# Antibody variants against a DUF4440 domain-containing protein

A surface that mixes exposed hydrocarbon with charges of both signs is awkward to cover. Burying its nonpolar groups is favorable, but stripping water from the charged groups beside them costs energy. The target here, a DUF4440 domain-containing protein from Alphaproteobacteria, poses this problem at a site formed mostly by helices. All structures and changes in binding described below are computed predictions, not measurements.

Target sequence: MDHSIEDIIRALENRRIAALVSADLAVLDSLLADDLVHVHGTGKIDDKEEYLRGVAGKYKFHAIQRGDLNIRVFGDLAIVTGRLSQTVSLQGNDRLIDVDAIVTQTWIRDKDDWKQNTCHTGAIST

Starting antibody Fv: VH: QVQLVQSGAEVKKPGASVKVSCKAFGYTSDKDTTHWVRQAPGQGLEWVGWIFPKLDITNYAQKFQGRVTMTRDTSISTAYMELSRLRSDDTAVYYCARLIVTPIIQVIWGQGTMVTVSS VL: DIQMTQSPSSVSASVGDRVTIACRASESIGSFLNWYQQRPGKAPQLLIYAASTLMSGVPSRFSGSGSGTDFTLTINSLQPEDFATYYCQQYLGLTTTFGGGTKLEIK

The predicted pose of the binder on its target:
């Protein structure tokens, strides 16, 4: 069965959001590039280590849903744009925070592995 | 083929500490999280905690917070669990387990280490 | 920590029977649930992850279902090798919790 690169990227994004909700650092580490730039909806920018430590100790992801993903493939680069809705809480605080955003991500292929090296969260005001 | 080999059985007095090792053989990755799970005689499985060795990040079950320390030495592919201020209800078999995520999901368990706490 | 309640604590059944084991979480865990089989004197083995996905090599007579708080493991047409203790485990977030176990015994 042939799988398009688009299908591969969708599967990887599904693994990434499941790993965030389960706080699975090993899976996240395997999916994220060492040169990761993660821009949160607040404007905070994390590198890979800061991001993983945040998942481990700052944020609890209760639920994450993606809308339809627009995936554009340019050789060893894939650009993903789509809606993200998530519910998070902060360490030591029971209040749930609902985030609604448009997220743009880049995935880079190194040999046979695709890794996410950019994630930009554009929060949506309501 | 990945295999986890744990250190041998321990007999301890109440108040002492124990340090159990878990060494990986075969293909190994410093990316894999190591879990520690214990099982008292005739009882169910109880999660103790995990360590993510790449960043030395640990998480412990609330029951063990303050008494357990998980460490690693990636140069010899070994994880450690140390439990302090032992009491008789800490008597159990202690297992290490690794989740291997590529190419397919696998969970590999060590053979277990019996820790007996008695006066 | 999320509490996991497993029922029944034991069940007696015969080869060829169908058995259902239940697991309930104290709060929603989505589909972040594993099922393990443990034979006497052995380490546990993962059977099912993500509530319903069978591990490679697990016979199709095993199935998992459920989401949220209520989950089941079903074994169709029991075989002699299926007599063991079964545990559920939640893995939502930073911590994980096992259920109390269900011992499946020969009638």
């Amino acid at each position: 069965m042939d799988h398009s690169i688009e299908d591969i990227i969708r599967a990887l994004e599904n693994r990434r959001i499941a790993a965030l909700v389960s706080a699975d650092l090993a899976v996240l580490d395997s999916l994220l590039a060492d040169d990761l730039v993660h821009v949160h909806g607040t404007g905070k920018i994390d590198d890979k280590e800061e991001y993983l430590r945040g998942v481990a100790g700052k944020y609890k992801f209760h639920a994450i849903q993606r809308g339809d993903l627009n995936i554009r493939v340019f050789g060893d680069l894939a650009i993903v744009t789509g809606r993200l809705s998530q519910t998070v809480s902060l360490q030591g605080n029971d209040r749930l925070i609902d985030v609604d955003a448009i997220v743009t991500q880049t995935w880079i292929r190194d040999k046979d592995d695709w890794k996410q090296n950019t994630c930009h969260t554009g929060a949506i005001s309501t | 083929q990945v295999q986890l080999v744990q250190s041998g059985a321990e007999v301890k007095k109440p108040g002492a500490s124990v340090k159990v090792s878990c060494k990986a053989f075969g293909y190994t990755s410093d990316k894999d999280t190591t879990h520690w799970v214990r099982q008292a005689p005739g009882q169910g499985l109880e999660w103790v905690g995990w360590i993510f060795p790449k960043l030395d990040i640990t998480n412990y079950a609330q029951k063990f917070q303050g008494r357990v320390t998980m460490t690693r030495d990636t140069s010899i592919s070994t994880a450690y669990m140390e439990l302090s201020r032992l009491r008789s209800d800490d008597t159990a078999v202690y297992y290490c387990a690794r989740l291997i995520v590529t190419p397919i999901i696998q969970v590999i368990w060590g053979q277990g280490t019996m820790v007996t706490v008695s006066s | 920590d999320i509490q996991m309640t497993q029922s029944p604590s034991s069940v007696s059944a015969s080869v060829g029977d169908r058995v259902t084991i239940a697991c309930r979480a104290s709060e929603s865990i989505g589909s972040f649930l594993n099922w393990y089989q443990q034979r006497p004197g052995k380490a546990p083995q993962l059977l099912i992850y993500a509530a319903s996905t069978l591990m490679s090599g697990v016979p199709s007579r095993f199935s998992g279902s459920g989401s949220g708080t209520d989950f089941t493991l079903t074994i169709n047409s029991l075989q002699p090798e299926d007599f063991a203790t079964y545990y559920c485990q939640q893995y939502l977030g930073l911590t994980t919790t096992f259920g109390g176990g269900t011992k499946l015994e020969i009638k």

Antibody residues are marked HC (heavy chain) or LC (light chain), and unmarked residues belong to the target. Numbering runs sequentially along each chain and follows no antibody scheme.

In the starting model, CDR-H2 lies across target Leu25, Ala26 and Asp29 and reaches the helix bearing Glu49, Leu52, Arg53 and Ala56. CDR-H3 meets Val27, while the light chain covers Ala18, Val21, Ser22 and Ala23 and also reaches Ala56. Each mutant is made from, and compared with, the best design so far, called the incumbent.

## 1. HC p.Leu99Arg

HC Leu99, in CDR-H3, only grazes Asp24 in a target loop. The model output for p.Leu99Arg is improved binding to the target, and this mutant becomes the incumbent.

The arginine forms a salt bridge with Asp24. Leucine has nothing polar to offer a carboxylate, so the gain probably comes from placing a positive, hydrogen-bonding group within its reach.

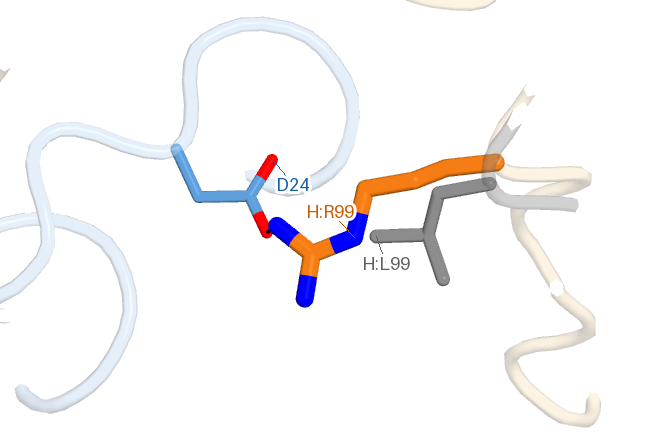
HC p.Leu99Arg beside target Asp24, with the old side chain in gray, the new one in orange and the target residue in blue. These views use one predicted model apiece and draw its polar contacts as dashes; the discussion ignores those that don't recur across predictions.

## 2. HC p.Lys31Arg/p.Lys54Tyr/p.Thr102Lys

HC Lys31 in CDR-H1 brushes Ala26 and Asp29, and HC Thr102 in CDR-H3 just reaches Arg15. HC Lys54 in CDR-H2 rests against Asp29 and forms a salt bridge with it, but also lies near the positive Lys48. The thing to know about these substitutions is that together they greatly strengthen the predicted interaction. All three are carried forward.

HC Arg31 now packs against Asp29 and forms salt bridges with it and Asp34, while HC Tyr54 touches both only lightly. HC Lys102 pairs with Asp113 on a target strand. Elsewhere, LC Gly93 moves its backbone hydrogen bond from Val21 to Ser22, and LC Tyr91 loses its packing against Ser22.

The added charge pairing plausibly outweighs any repulsion from having HC Arg31 near Lys48 and HC Lys102 near Lys115. No substitution is tested alone, so the credit belongs to the set.

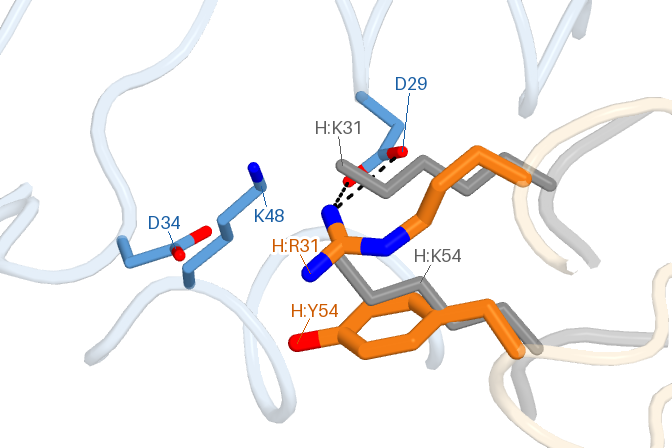
HC p.Lys31Arg/p.Lys54Tyr with target Asp29, Asp34 and Lys48.

## 3. LC p.Ile29Val

LC Ile29, in CDR-L1, makes no lasting contact with the target. With p.Ile29Val, the modelled interaction is essentially undisturbed, and the incumbent stays.

Valine makes no lasting contact either. Removing one carbon while keeping a branched, nonpolar side chain probably changes little that the target encounters.

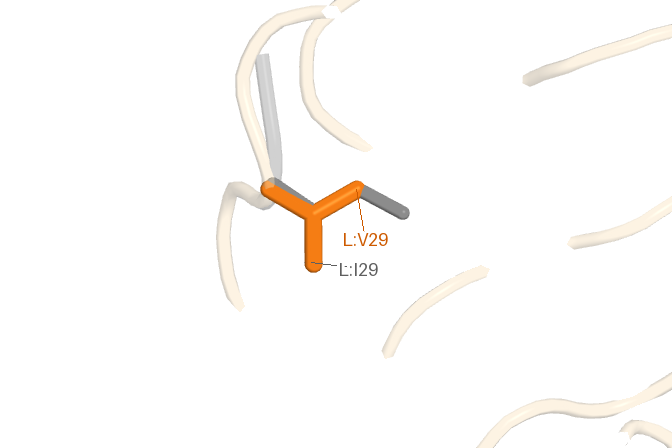
HC and LC naming places p.Ile29Val on the LC, shown here with no target residue close enough to draw.

## 4. HC p.Leu55Phe

HC Leu55, in CDR-H2, nestles against Glu49, Leu52 and Arg53, and its backbone hydrogen-bonds to Arg53. According to the prediction, the p.Leu55Phe mutant binds the target worse than the incumbent, so it is set aside.

Phenylalanine keeps the hydrogen bond, but its packing shifts to Lys48, Glu49 and Leu52. HC Ile57 trades Ala56 for Leu52 and Arg53, and LC Phe32 loses Ala18. The larger, flat ring seems to fit this helix only by unsettling other contacts.

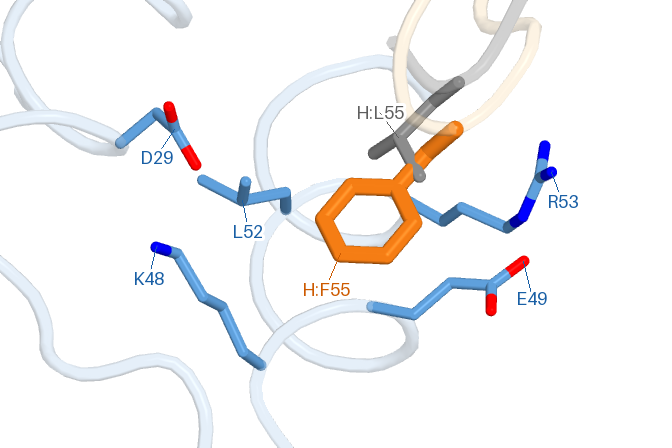
HC p.Leu55Phe with target Asp29, Lys48, Glu49, Leu52 and Arg53.

## 5. HC p.Leu55Gln

The same HC Leu55, lying against Glu49, Leu52 and Arg53, now becomes glutamine. Model output for p.Leu55Gln shows severely impaired binding, and the leucine is retained.

The mutant has no reliably predicted placement on the target, so its contacts cannot be read. Glutamine is near leucine in size, which suggests that polarity is the trouble: an amide would give up water to sit against Leu52 and the hydrocarbon stems of its charged neighbors.

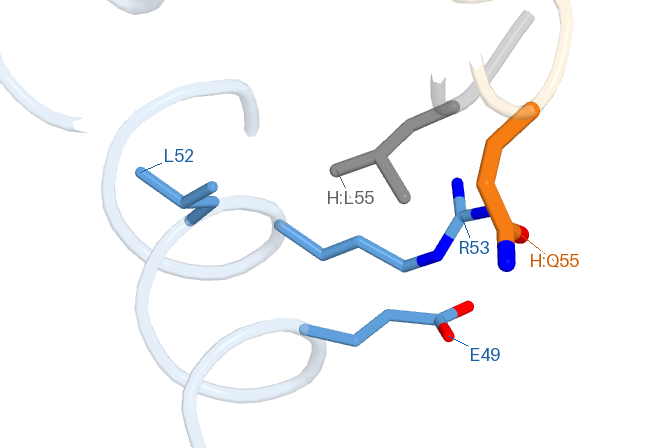
HC p.Leu55Gln laid onto the earlier design's pose, with target Glu49, Leu52 and Arg53.

## 6. HC p.Thr34Val

HC Thr34, in CDR-H1, has no persistent contact with the target. What matters about p.Thr34Val is that it is predicted to strengthen the interaction, and it joins the incumbent.

Valine also stays clear of the target, so contacts do not explain the gain. Exchanging a hydroxyl for a methyl might improve packing within the antibody and steady the loop, but that is conjecture.

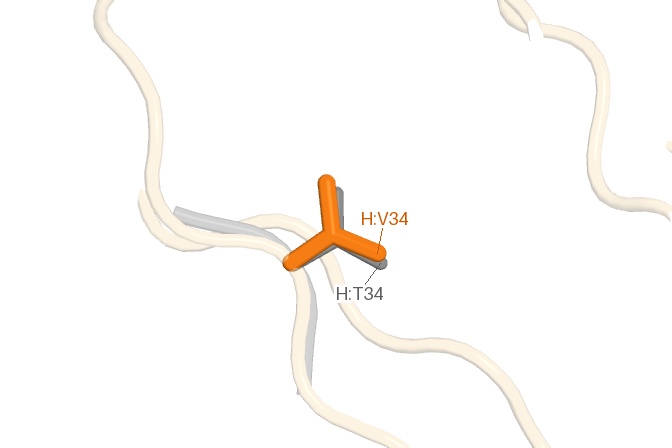
HC p.Thr34Val, with no target residue near enough to be shown.

## 7. HC p.Tyr54Thr

In the incumbent, HC Tyr54 only skims Asp29. Due to p.Tyr54Thr, the computed interaction is undermined, and tyrosine stays.

Threonine skims Asp29 too, and neighboring HC Leu55 even gains packing against Arg53, so the contacts leave the loss unexplained. The aromatic ring may help shape CDR-H2 in a way that a short, β-branched residue cannot.

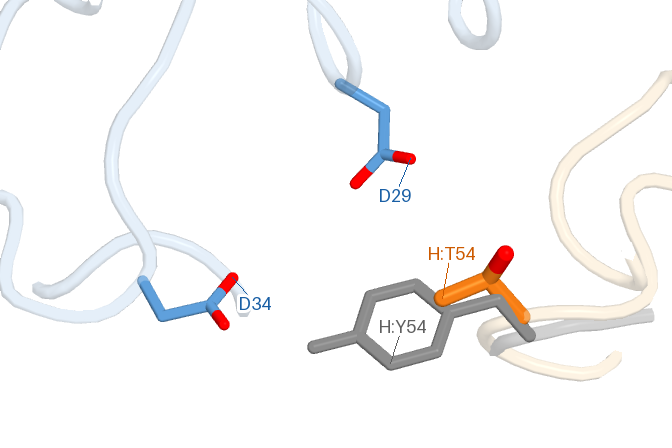
HC p.Tyr54Thr with target Asp29 and Asp34.

## 8. HC p.Thr33Ile

HC Thr33, in CDR-H1, makes glancing contact with Ala26. According to the prediction, the p.Thr33Ile mutant binds about as well as the incumbent, which keeps its place.

Isoleucine does pack against Ala26. Alanine offers little surface to bury, however, so the closer contact may be worth too little to register.

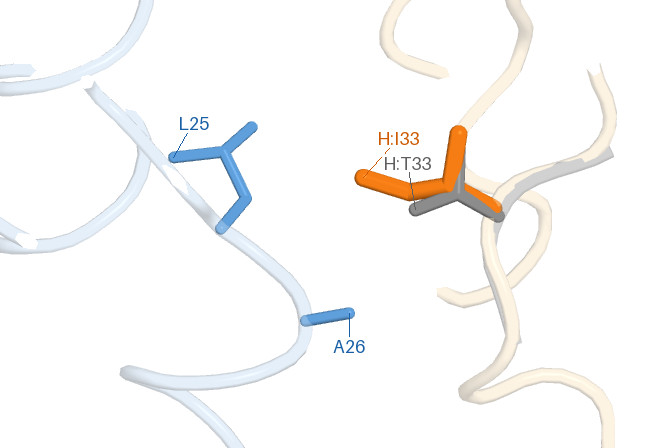
HC p.Thr33Ile with target Leu25 and Ala26.

## 9. HC p.Leu55Tyr/p.Ile57Pro/p.Val101Pro

HC Leu55 rests on Glu49 and Leu52, with a backbone hydrogen bond to Arg53, and HC Ile57 spans Leu25 and Ala56. In CDR-H3, HC Val101 covers Ala26 and Val27 while its backbone hydrogen-bonds to Arg15. The model output for this combination is greatly impaired binding, and none of it is kept.

No dependable bound arrangement emerges. Proline restricts the backbone and could distort either loop, while tyrosine brings a ring to a position where phenylalanine is already disfavored. These possible causes cannot be separated.

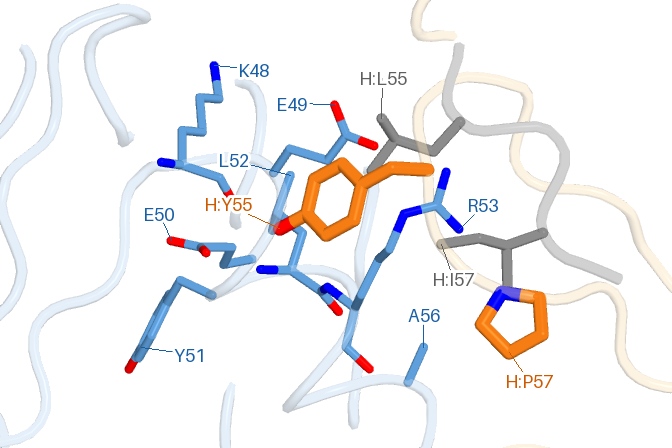
HC p.Leu55Tyr/p.Ile57Pro laid onto the earlier design's pose, with target residues including Glu49, Leu52, Arg53 and Ala56.

## 10. HC p.Phe52Asn

The ring of HC Phe52, in CDR-H2, lies over Leu25, Ala26 and Asp29. The thing to know about p.Phe52Asn is that it sharply weakens the predicted interaction. The incumbent stands.

The model cannot place this mutant on the target with confidence. A small, polar asparagine presumably fails to replace the broad nonpolar cover that the ring gives Leu25 and Ala26.

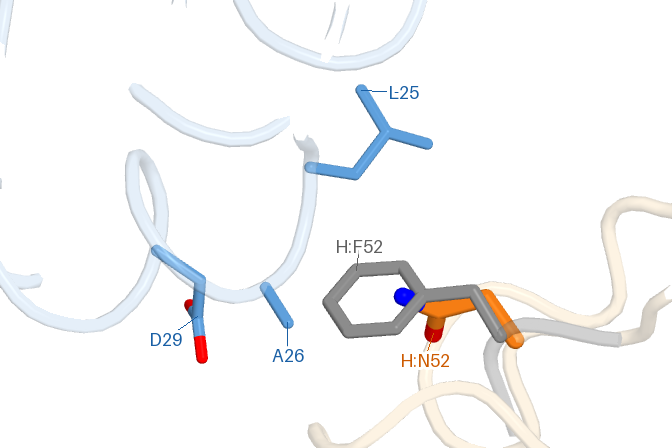
HC p.Phe52Asn laid onto the earlier design's pose, with target Leu25, Ala26 and Asp29.

## 11. LC p.Leu94Tyr

LC Leu94, in CDR-L3, sits against Ala23 and Ala56. Due to p.Leu94Tyr, the modelled interaction is undermined, so leucine remains.

Tyrosine keeps those contacts, extends to Gly57 and Lys60, and hydrogen-bonds to the backbone of Tyr59. Meanwhile, the backbone hydrogen bond of LC Gly93 returns from Ser22 to Val21. The added contacts do not account for a loss, though accommodating the ring may push the loop into a less favorable position.

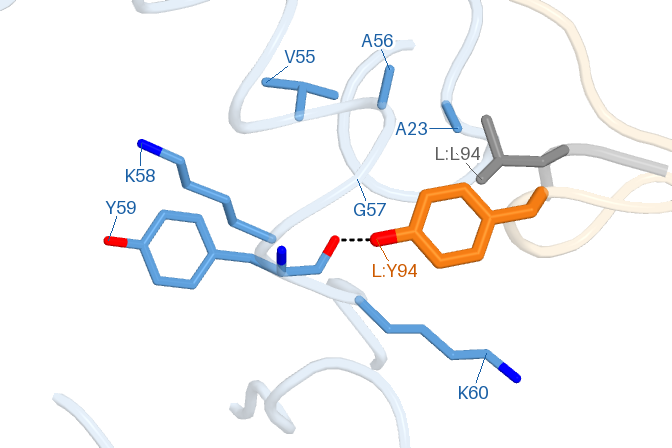
LC p.Leu94Tyr with target Ala23 and the stretch from Val55 to Lys60.

## 12. HC p.Trp50Tyr

HC Trp50, in CDR-H2, presses against Leu25. The prediction has the p.Trp50Tyr mutant binding much as the incumbent does, and the substitution is not adopted.

The smaller ring hardly reaches Leu25. That may be tolerable because HC Phe52 and HC Ile57 also cover this leucine.

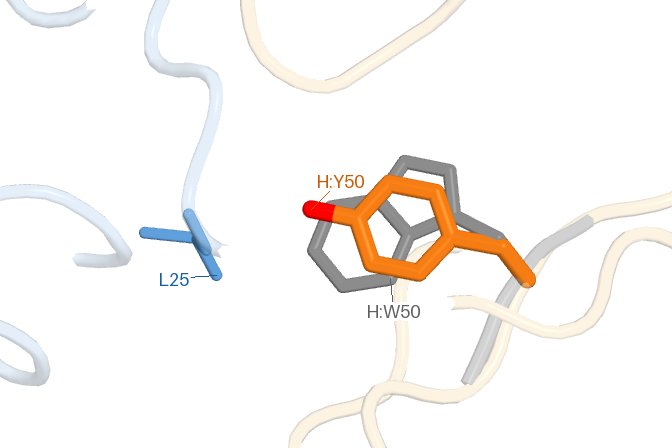
HC p.Trp50Tyr with target Leu25.

## 13. LC p.Leu92Ile

LC Leu92, in CDR-L3, leans on Val21. Model output for p.Leu92Ile indicates practically unaltered binding, leaving the incumbent in place.

Isoleucine makes only faint contact with Val21 and Ser22, which suggests that close packing from this side chain contributes little.

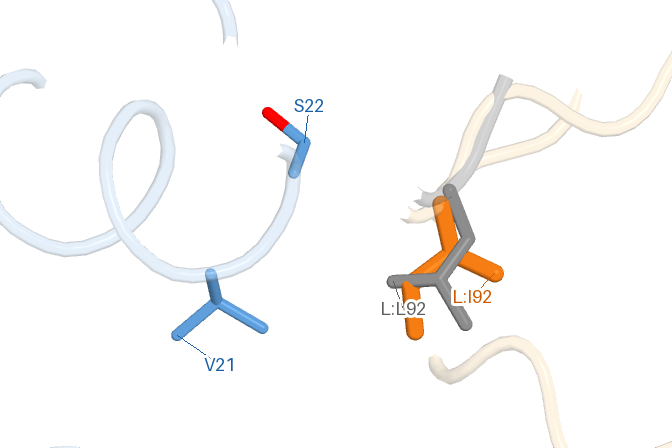
LC p.Leu92Ile with target Val21 and Ser22.

## 14. LC p.Tyr91Val

LC Tyr91, also in CDR-L3, has only marginal contact with Ser22. The point about p.Tyr91Val is that it leaves the predicted interaction more or less alone, and the incumbent is unchanged.

Valine's contact with Ser22 is also marginal, so the ring and its hydroxyl appear to do little at this interface.

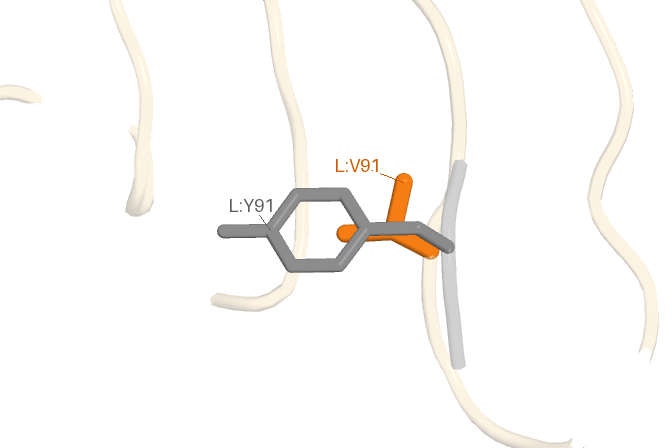
LC p.Tyr91Val, with no target residue close enough to appear.

## The best design and what the target favors

The best design is mutant 6, which carries HC p.Lys31Arg/p.Thr34Val/p.Lys54Tyr/p.Leu99Arg/p.Thr102Lys and the original light chain. It is predicted to bind far better than the start, and its interface is modelled with confidence.

Final sequence: VH: QVQLVQSGAEVKKPGASVKVSCKAFGYTSDRDTVHWVRQAPGQGLEWVGWIFPYLDITNYAQKFQGRVTMTRDTSISTAYMELSRLRSDDTAVYYCARRIVKPIIQVIWGQGTMVTVSS VL: DIQMTQSPSSVSASVGDRVTIACRASESIGSFLNWYQQRPGKAPQLLIYAASTLMSGVPSRFSGSGSGTDFTLTINSLQPEDFATYYCQQYLGLTTTFGGGTKLEIK

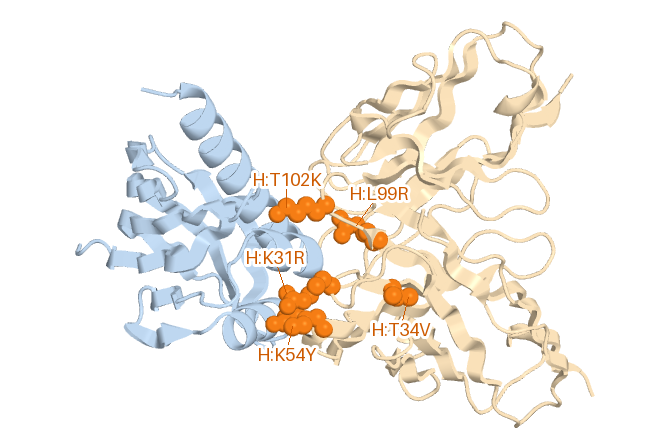
The whole final complex, with the target in pale blue, the antibody in pale orange and the side chains that differ from the start as orange spheres.

The predictions favor nonpolar cover from CDR-H2, above all the ring of HC Phe52 over Leu25 and Ala26 and the aliphatic HC Leu55 against the helix around Leu52. HC Ile57 and HC Val101 extend this cover, although neither is tested alone. On the light chain, LC Phe32 and LC Leu94 add packing, and LC Gly93 supplies a backbone hydrogen bond.

They also favor long, positive side chains facing the target's aspartates. The clearest case is HC Arg99 opposite Asp24. HC Arg31, opposite Asp29 and Asp34, and HC Lys102, opposite Asp113, are supported only as a set with HC Tyr54. Despite making little or no contact, valine is preferred to threonine at HC position 34, and tyrosine to threonine at HC position 54.

The substitutions tried at HC positions 33 and 50 and LC positions 29, 91 and 92 make little predicted difference. The changes to avoid, by these predictions, are polar amides in place of HC Phe52 or HC Leu55, aromatic rings in place of HC Leu55 or LC Leu94 and, less certainly, prolines in place of HC Ile57 and HC Val101.